The target was a transcription regulator PadR N-terminal domain-containing protein from Micromonosporaceae.

Target sequence: MTTPRLLVLRALLADPAQERYGLELAGAAGLEPGTIYPILVAFETAGWLSSREEDVDVHAAGRPRRRYYRLTAAGETAARTALDSASARRRTANPRPAW

Starting nanobody (VHH) sequence: EVQLVESGGGLVQAGGSLRLFCAASGFTFSRYEMAWLRQAPGKRREWVADITPGGIPEYADSVKDRFTISRDNAKNTVSLQMNSLKPEDTAIYFCARDAGGGRISASNVDDLYDYWGQGTQVTVSS

Folding the sequences together gives this model.
């Protein structure tokens, strides 16, 4: 589990019921837009996220369709476990307060 | 009560610049994506730009590289810097709050936004 992946999981857990799209998540996680999409693909492949495209024809208005992501039940559990494990590793490797 | 108030519109020569402002109140501004849209006479409203809560912008192809959207979460404002203005940029410009992903069921772009300002007129003369 990499630090960029942990930052994305933290952003998703801040509001786990909310559907989020990639550019929004990049901003929330403090990551470059190009960094976010491989992480979202990996999490969706793992079954931690599901996604959908907007069901509106925005072509006439010029706005690109967005793909919205949501944590699955398995994803929420996996995210909490990953963040808890990362905190425990930081405490044992560096006993000063985390973050 | 949610309020969005646009300002900064006016008349400008082609090739000129103008900066629009949107003052937001009545909600937790820093949690919402914000957008600028515009409506030319006799045309449907079109999306111009949006900006995520974290400050990442996205632009319509017609304004990319000429317009810059920005936000100041401490002052609850959204701005649109418009450079290299063309007569086809003439429109009423609206600040809008994005309704969010969980509410995307729309027949047109207007339904993607739940609150709107009154608009500010921009006129670009040739």
């Amino acid at each position: 589990m990499t630090t960029p992946r942990l930052l994305v999981l933290r952003a998703l857990l801040a509001d786990p019921a909310q559907e989020r799209y990639g550019l929004e998540l990049a901003g929330a996680a403090g990551l470059e837009p190009g960094t976010i999409y491989p992480i979202l693909v990996a999490f969706e492949t793992a079954g931690w996220l599901s996604s959908r495209e907007e069901d509106v024809d925005v072509h006439a208005a010029g706005r690109p369709r967005r793909r919205y992501y949501r944590l699955t039940a398995a994803g929420e559990t996996a995210a909490r476990t990953a963040l808890d494990s990362a905190s425990a590793r930081r405490r044992t490797a560096n006993p000063r307060p985390a973050w | 009560e949610v309020q969005l108030v646009e300002s900064g519109g006016g008349l400008v020569q082609a090739g000129g610049s103008l900066r629009l402002f949107c003052a937001a109140s009545g909600f937790t501004f820093s949690r919402y994506e914000m957008a600028w849209l515009r409506q030319a006479p006799g045309k449907r409203r079109e999306w111009v730009a949006d900006i995520t809560p974290g400050g990442i912008p996205e632009y319509a192809d017609s304004v990319k590289d000429r317009f810059t959207i920005s936000r100041d979460n401490a002052k609850n404002t959204v701005s649109l810097q418009m450079n290299s203005l063309k007569p086809e940029d003439t429109a009423i410009y609206f600040c809008a709050r994005d309704a969010g992903g969980g509410r995307i069921s729309a027949s047109n772009v207007d339904d993607l936004y739940d609150y709107w300002g009154q608009g500010t007129q921009v006129t670009v003369s040739s």

All structures and outcomes described here were computed predictions, and none was measured.

## Step 1: Position 112

Mutating the binder's leucine 112 to isoleucine was predicted to hurt binding. In the starting design, this CDR3 leucine rested against the target's Val56. Isoleucine is just as large but branches closer to the backbone, so shape may have mattered, although the modelled complex was too uncertain to show how. The starting design remained the baseline, the best design so far, on which the next mutation was made.

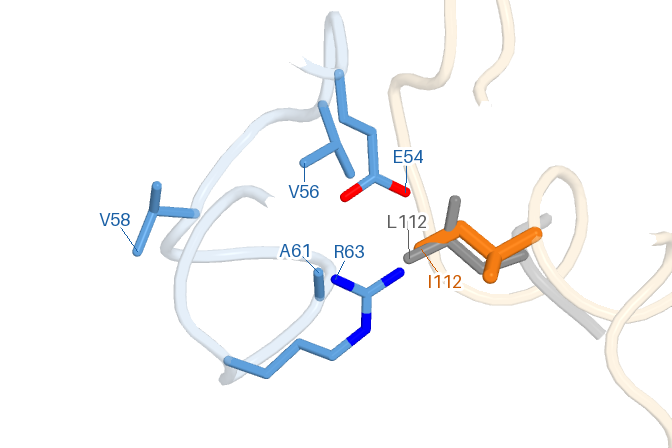
Leucine 112 to isoleucine, with the old side chain in gray, the new one in orange and target residues, including Val56, Ala61 and Arg63, in blue. In every panel, a dashed line is a polar contact in that particular model; the text counts only contacts that most of the models share.

## Step 2: Position 101

With glycine 101 changed to arginine, the binder's predicted association with the target deteriorated. Gly101, in CDR3, had formed a backbone hydrogen bond to the target's Arg52, whereas the variant could not be placed reliably on the target. A long, positive side chain may have been unwelcome near another arginine. The mutation was dropped.

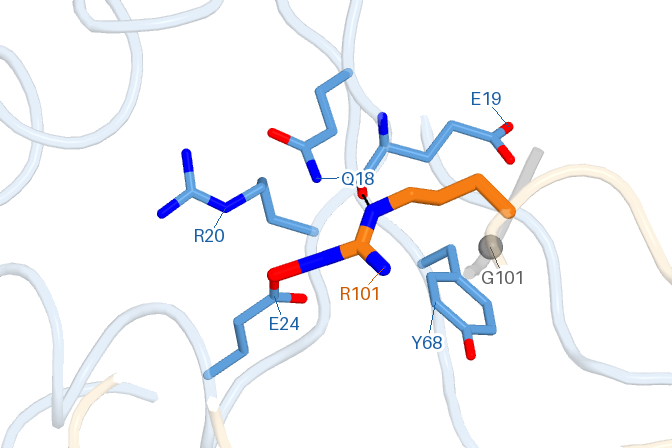
Glycine 101 to arginine, with target residues including Glu19, Arg20 and Tyr68.

## Step 3: Position 112

Changing leucine 112 to tryptophan loosened the binder's predicted hold on the target. No dependable binding arrangement emerged to show what replaced the leucine's contact with the target's Val56. Since both isoleucine and the much larger tryptophan fell short, hydrophobicity alone was apparently not enough here. Leu112 stayed.

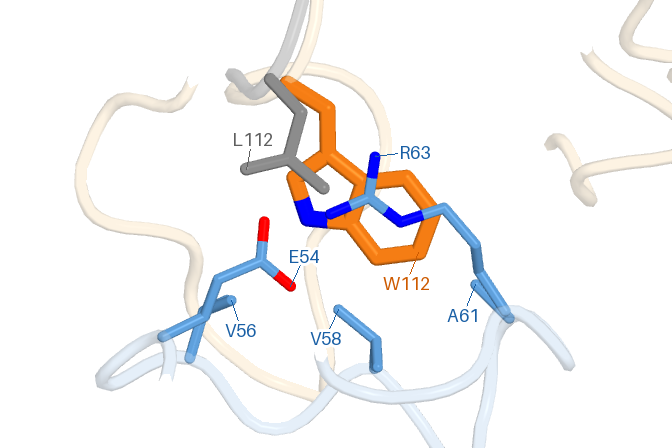
Leucine 112 to tryptophan, overlaid on the earlier design's pose, with target residues including Val56, Ala61 and Arg63.

## Step 4: Position 101

When glycine 101 to proline was introduced into the baseline, predicted binding improved. The glycine's backbone hydrogen bond to the target's Arg52 gave way to packing of the proline against the target's Glu19 and Tyr68. Proline offers a compact nonpolar ring and also restricts the backbone, so the gain may have come from the new packing, a stiffer CDR3, or both. Pro101 was carried forward.

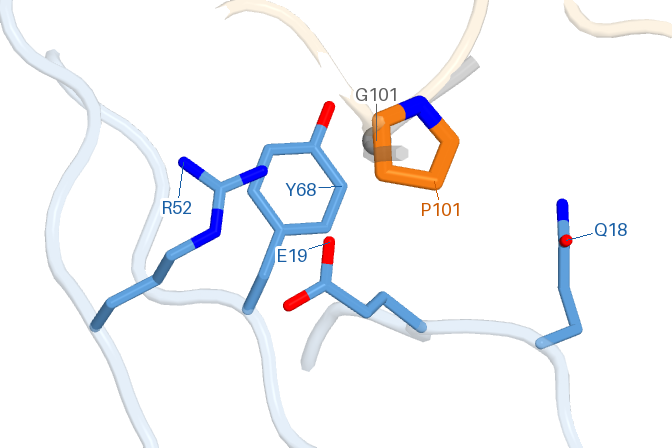
Glycine 101 to proline, with the target's Gln18, Glu19, Arg52 and Tyr68.

## Step 5: Position 100

For the glycine 100 to valine variant, predicted affinity declined. This CDR3 glycine had only grazed the target's Tyr68, yet without it the binder's placement became uncertain. Glycine can adopt backbone angles that are costly for other residues, particularly branched ones such as valine, and the loop may have needed that freedom. The baseline kept Gly100.

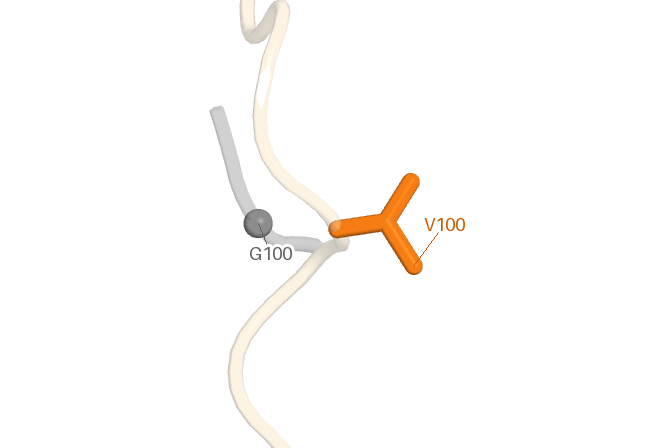
Glycine 100 to valine, with no target residue near enough to be drawn.

## Step 6: Position 101

Mutating proline 101 to lysine brought a decrease in predicted binding. The ring that had lain against the target's Glu19 and Tyr68 was gone, and the lysine's contacts could not be established. Together with the arginine result, this suggested that the site suited a compact residue better than a long, positive one, despite the nearby glutamate. Pro101 was retained.

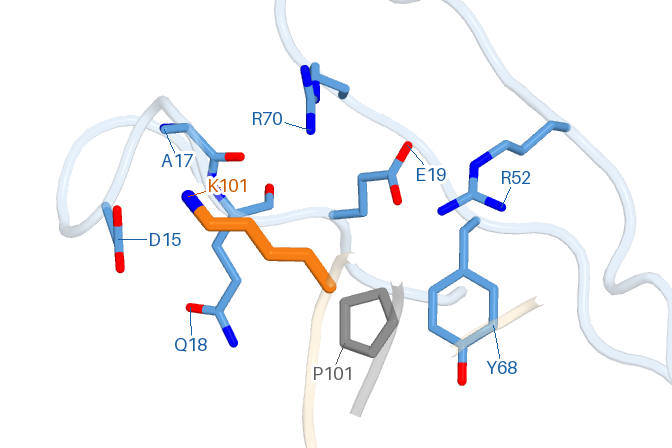
Proline 101 to lysine, with target residues including Glu19, Arg52 and Tyr68.

## Step 7: Positions 98 and 106

Aspartate 98 to tyrosine and alanine 106 to arginine, made together, seemed not to matter for predicted binding. In CDR3, Asp98 had formed a salt bridge with the target's Arg66, while Tyr98 instead hydrogen-bonded to the target's Glu54 and Tyr68. Arg106 preserved the alanine's backbone-to-backbone hydrogen bond with the target's Asp55, but lost the one with Asp57 and the packing against Val56.

Elsewhere, the binder's Glu58 gained a salt bridge with the target's Arg66, and its Pro101 lost contact with the target's Glu19. These gains and losses may have cancelled, though the effect of each mutation could not be separated. Neither was kept.

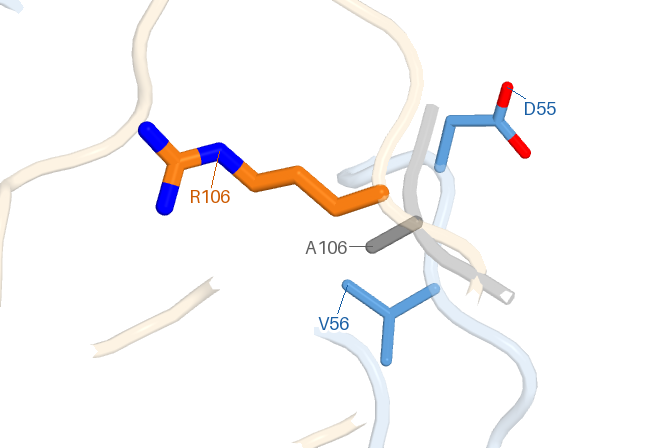
Alanine 106 to arginine, with the target's Asp55 and Val56.

## Step 8: Positions 100 and 105

With glycine 100 to glutamate and serine 105 to aspartate, the predicted association deteriorated sharply. Gly100 had brushed the target's Tyr68, and Ser105, also in CDR3, had sat against the target's Asp55. The double mutant gave no trustworthy model of the complex. Repulsion between the new aspartate and Asp55 was one plausible cause, and loss of the glycine was another. Both mutations were discarded.

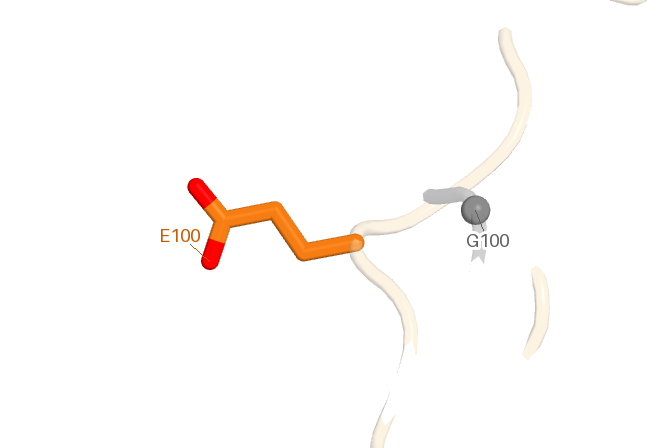
Glycine 100 to glutamate, overlaid on the earlier design's pose, with no target residue close enough to appear.

## Step 9: Position 103

Changing arginine 103 to serine made the predicted hold neither tighter nor looser. This CDR3 arginine had a backbone hydrogen bond to the target's Arg52, while the serine made no persistent contact. Neither that bond nor the positive side chain appeared to contribute much. The baseline was unchanged.

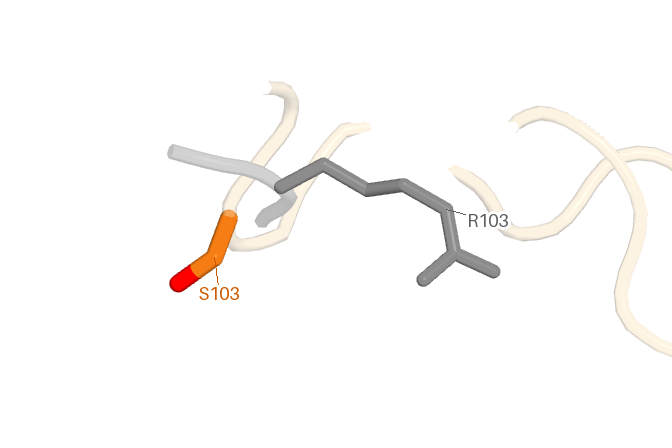
Arginine 103 to serine, with no target residue near enough to be shown.

## Step 10: Positions 50 and 98

When aspartate 50 to tryptophan and aspartate 98 to glutamine were introduced together, predicted binding was greatly weakened. Asp50 in CDR2 and Asp98 in CDR3 had each formed a salt bridge with the target's Arg66, and the variant found no convincing position on the target.

Removing both negative charges probably left Arg66 poorly partnered, whereas in step 7 the binder had retained Asp50 and recruited Glu58. The bulk of tryptophan could also have been responsible. Both aspartates stayed.

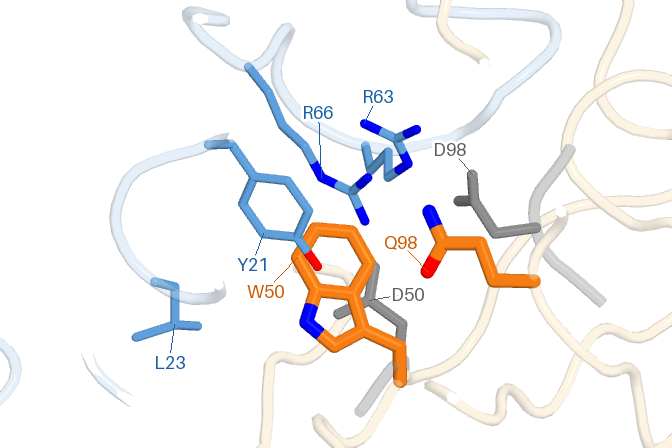
Aspartate 50 to tryptophan and aspartate 98 to glutamine, with the target's Tyr21, Leu23, Arg63 and Arg66.

## Step 11: Position 102

For the glycine 102 to lysine variant, predicted affinity improved. The CDR3 glycine had made only glancing contact with the target's Arg52, and the lysine had no consistent partner, so the contacts did not explain the gain. An effect on loop shape, or a longer-range attraction to the target's acidic residues, was possible but not shown. Lys102 joined Pro101 in the baseline.

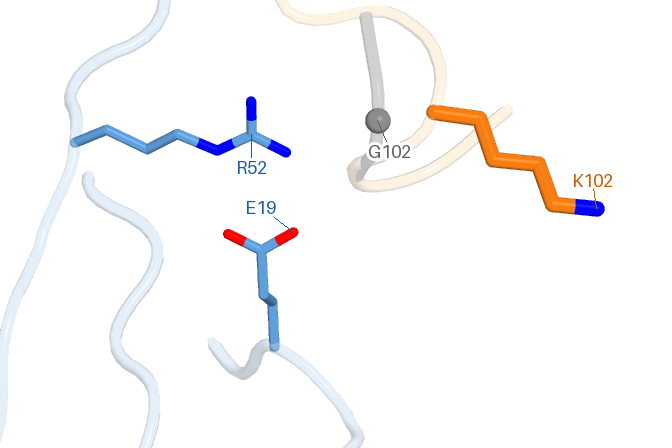
Glycine 102 to lysine, with the target's Glu19 and Arg52.

## Step 12: Position 100

Mutating glycine 100 to alanine produced a large decrease in predicted binding. The glycine's contact with the target's Tyr68 had been marginal, yet adding a single methyl group left the complex without a reliable arrangement. That so small a side chain was rejected strengthened the inference that the loop needed glycine's backbone freedom or its lack of bulk. The mutation was dropped.

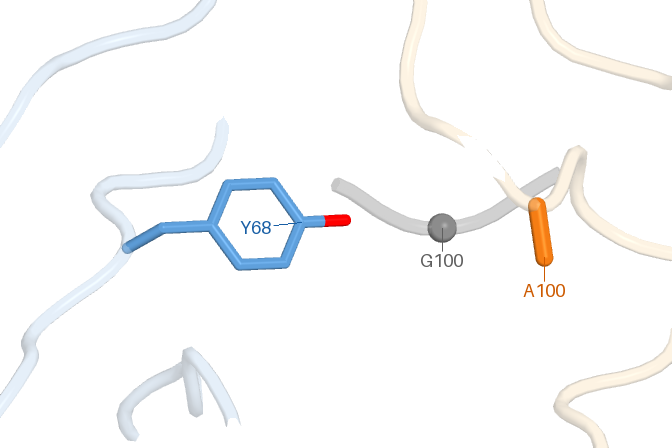
Glycine 100 to alanine, overlaid on the earlier design's pose, with the target's Tyr68.

## Step 13: Position 100

Glycine 100 to glutamate, this time alone, was predicted to hurt binding. The glutamate lost the glycine's light touch on the target's Tyr68 and found no lasting partner. Next door, the binder's Pro101 lost its packing against the target's Glu19 and Tyr68, along with a backbone hydrogen bond to Arg52 that it had made in this baseline.

The binder's Lys102 came to rest against Tyr68, apparently without making up the loss. Position 100 thus seemed to act by setting its neighbour in place, and Gly100 was retained.

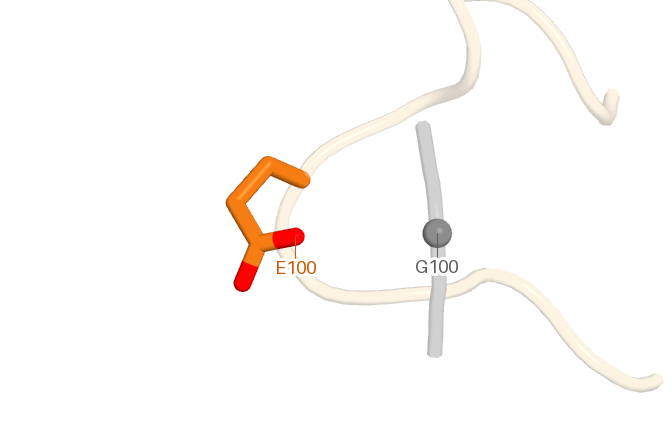
Glycine 100 to glutamate, with the old binder overlaid on the new pose and no target residue close enough to be drawn.

## Step 14: Positions 33 and 104

With glutamate 33 to valine and isoleucine 104 to valine, the predicted association improved greatly. In CDR1, Glu33 had both hydrogen-bonded to and packed against the target's Tyr21. Val33 gave up the hydrogen bond but nestled against both Tyr21 and the target's Glu24. In CDR3, Ile104 had lain against the target's Arg52 and Glu54 and shared a backbone hydrogen bond with Asp55, whereas Val104 only skimmed Asp55.

Replacing a negative charge near Glu24 with a nonpolar surface was a plausible source of the gain, but neither mutation was made alone, so the credit belonged to the pair. Both entered the baseline.

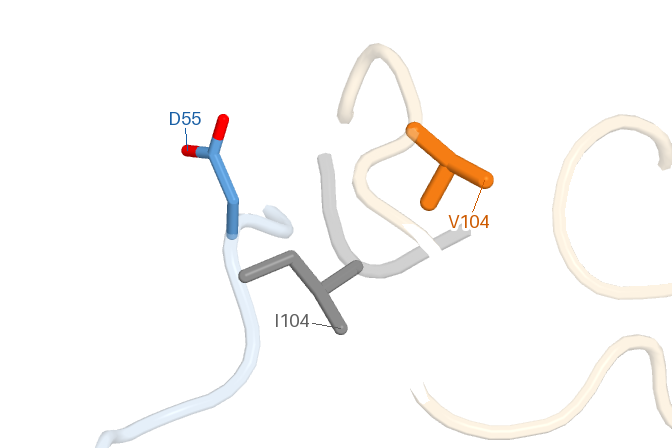
Isoleucine 104 to valine, with the old binder overlaid on the new pose and the target's Asp55 shown.

## Step 15: Position 103

Arginine 103 to serine, repeated on the new baseline, neither tightened nor loosened the predicted hold. By now the arginine had no stable contact with the target, and the serine only just reached the target's Arg52. As in step 9, this side chain seemed to matter little. Arg103 stayed.

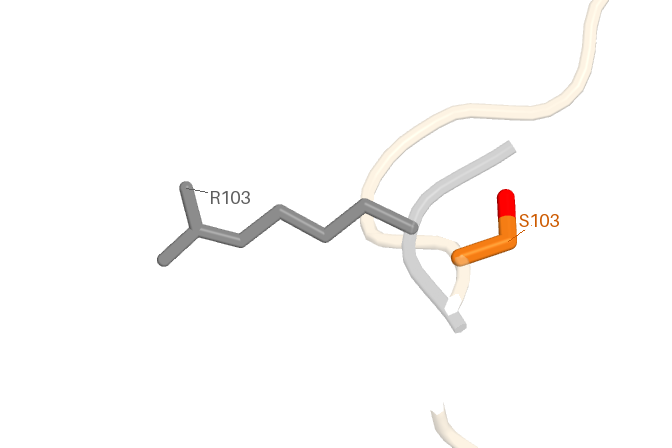
Arginine 103 to serine, with no target residue within drawing distance.

## Step 16: Position 33

When valine 33 to aspartate was introduced into the baseline, predicted binding was weakened. Asp33 still packed against the target's Tyr21, and added a hydrogen bond to it and a salt bridge with the target's Arg66, but it lost the valine's contact with Glu24.

New polar bonds do not always repay the cost of stripping water from a charged group, and the target's Glu24 may also have repelled the aspartate. Because Val104 was unchanged, this step isolated a preference for valine over aspartate at position 33. Val33 was kept.

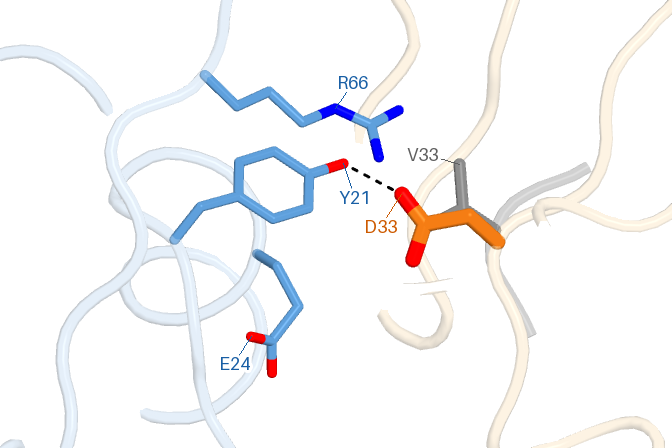
Valine 33 to aspartate, with the target's Tyr21, Glu24 and Arg66.

## Step 17: Position 107

For the serine 107 to lysine variant, predicted affinity held steady. Both residues made only faint contact with the target's Ala60. This CDR3 position probably lay at the rim of the interface, where a long, charged side chain could remain in water. The mutation was not adopted.

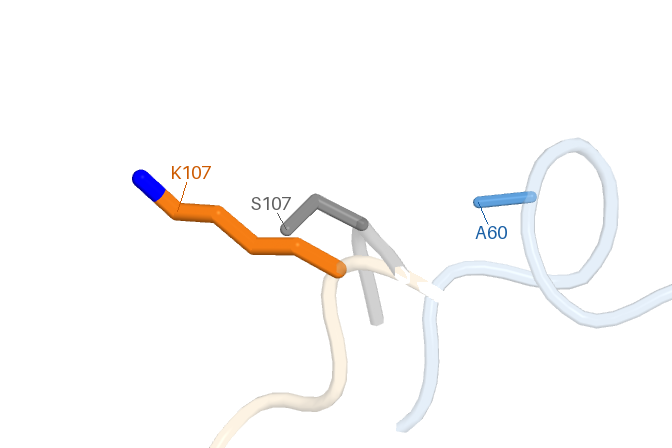
Serine 107 to lysine, with the target's Ala60.

## Step 18: Position 112

Mutating leucine 112 to methionine brought essentially no change in predicted binding. Methionine maintained the contact with the target's Val56 and also reached Arg63. Its flexible, unbranched chain may have fitted where isoleucine and tryptophan could not, but the added contact gave no clear advantage. Leu112 remained.

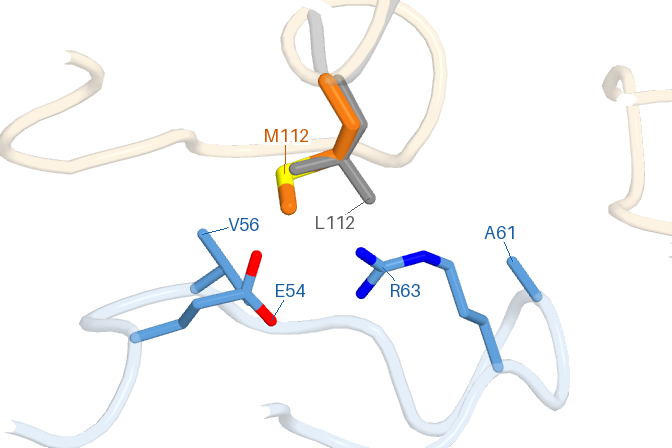
Leucine 112 to methionine, with the target's Glu54, Val56, Ala61 and Arg63.

## Step 19: Position 58

Glutamate 58 to methionine seemed not to matter for predicted binding. The CDR2 glutamate had leaned on the target's Leu23, while the methionine lay against the target's Pro64 instead. One packing contact was apparently traded for another of similar worth, and Glu58 stayed.

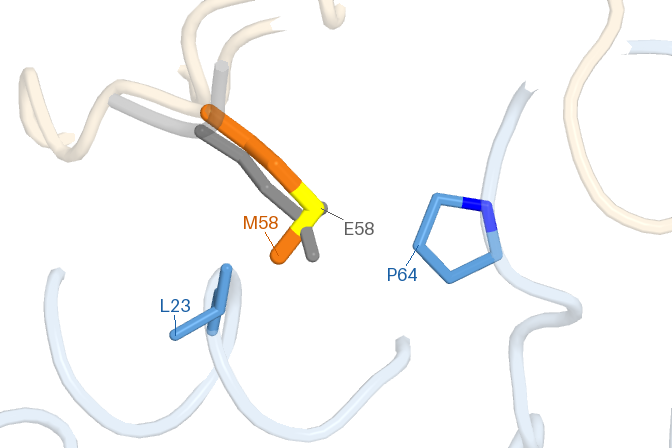
Glutamate 58 to methionine, with the target's Leu23 and Pro64.

## What the predictions favored

The best design was the baseline reached in step 14, carrying glutamate 33 to valine, glycine 101 to proline, glycine 102 to lysine and isoleucine 104 to valine. Its predicted binding was far better than that of the starting design, and its interface was modelled with confidence.

Final nanobody sequence: EVQLVESGGGLVQAGGSLRLFCAASGFTFSRYVMAWLRQAPGKRREWVADITPGGIPEYADSVKDRFTISRDNAKNTVSLQMNSLKPEDTAIYFCARDAGPKRVSASNVDDLYDYWGQGTQVTVSS

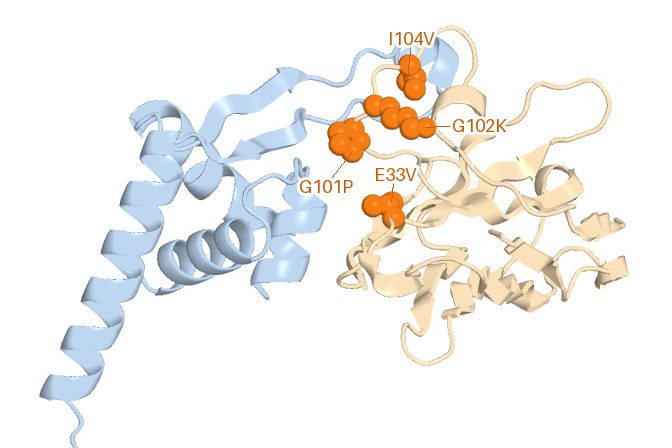
The whole final complex, with the target in pale blue, the binder in pale orange and the side chains that differ from the start as orange spheres.

The predictions favored acidic partners for the target's Arg66, supplied by the binder's Asp50 and Asp98, with largely nonpolar packing around them. The binder's Val33 met the target's Tyr21 and Glu24, while its Thr52, Ile56 and Glu58 gathered around the target's Leu23. The framework residue Trp47 covered the target's Gly62, Arg63 and Pro64. In CDR3, Ala106 and Leu112 lay against the target's Val56, and Val109 against its Ala61. Of these binder positions, 47, 52, 56 and 109 were never mutated, so their preferences remained untested.

The clearest predicted preferences were for a small nonpolar residue at binder position 33, glycine at 100, proline at 101 against the target's Glu19 and Tyr68, and leucine or methionine at 112. Lysine was favored at 102 without a contact to explain it, while positions 58, 103 and 107 tolerated the mutations tried. The predictions argued against aspartate at 33, long positive side chains at 101, isoleucine or tryptophan at 112, replacing both Asp50 and Asp98 at once, and every side chain tried at 100, even one as small as alanine's.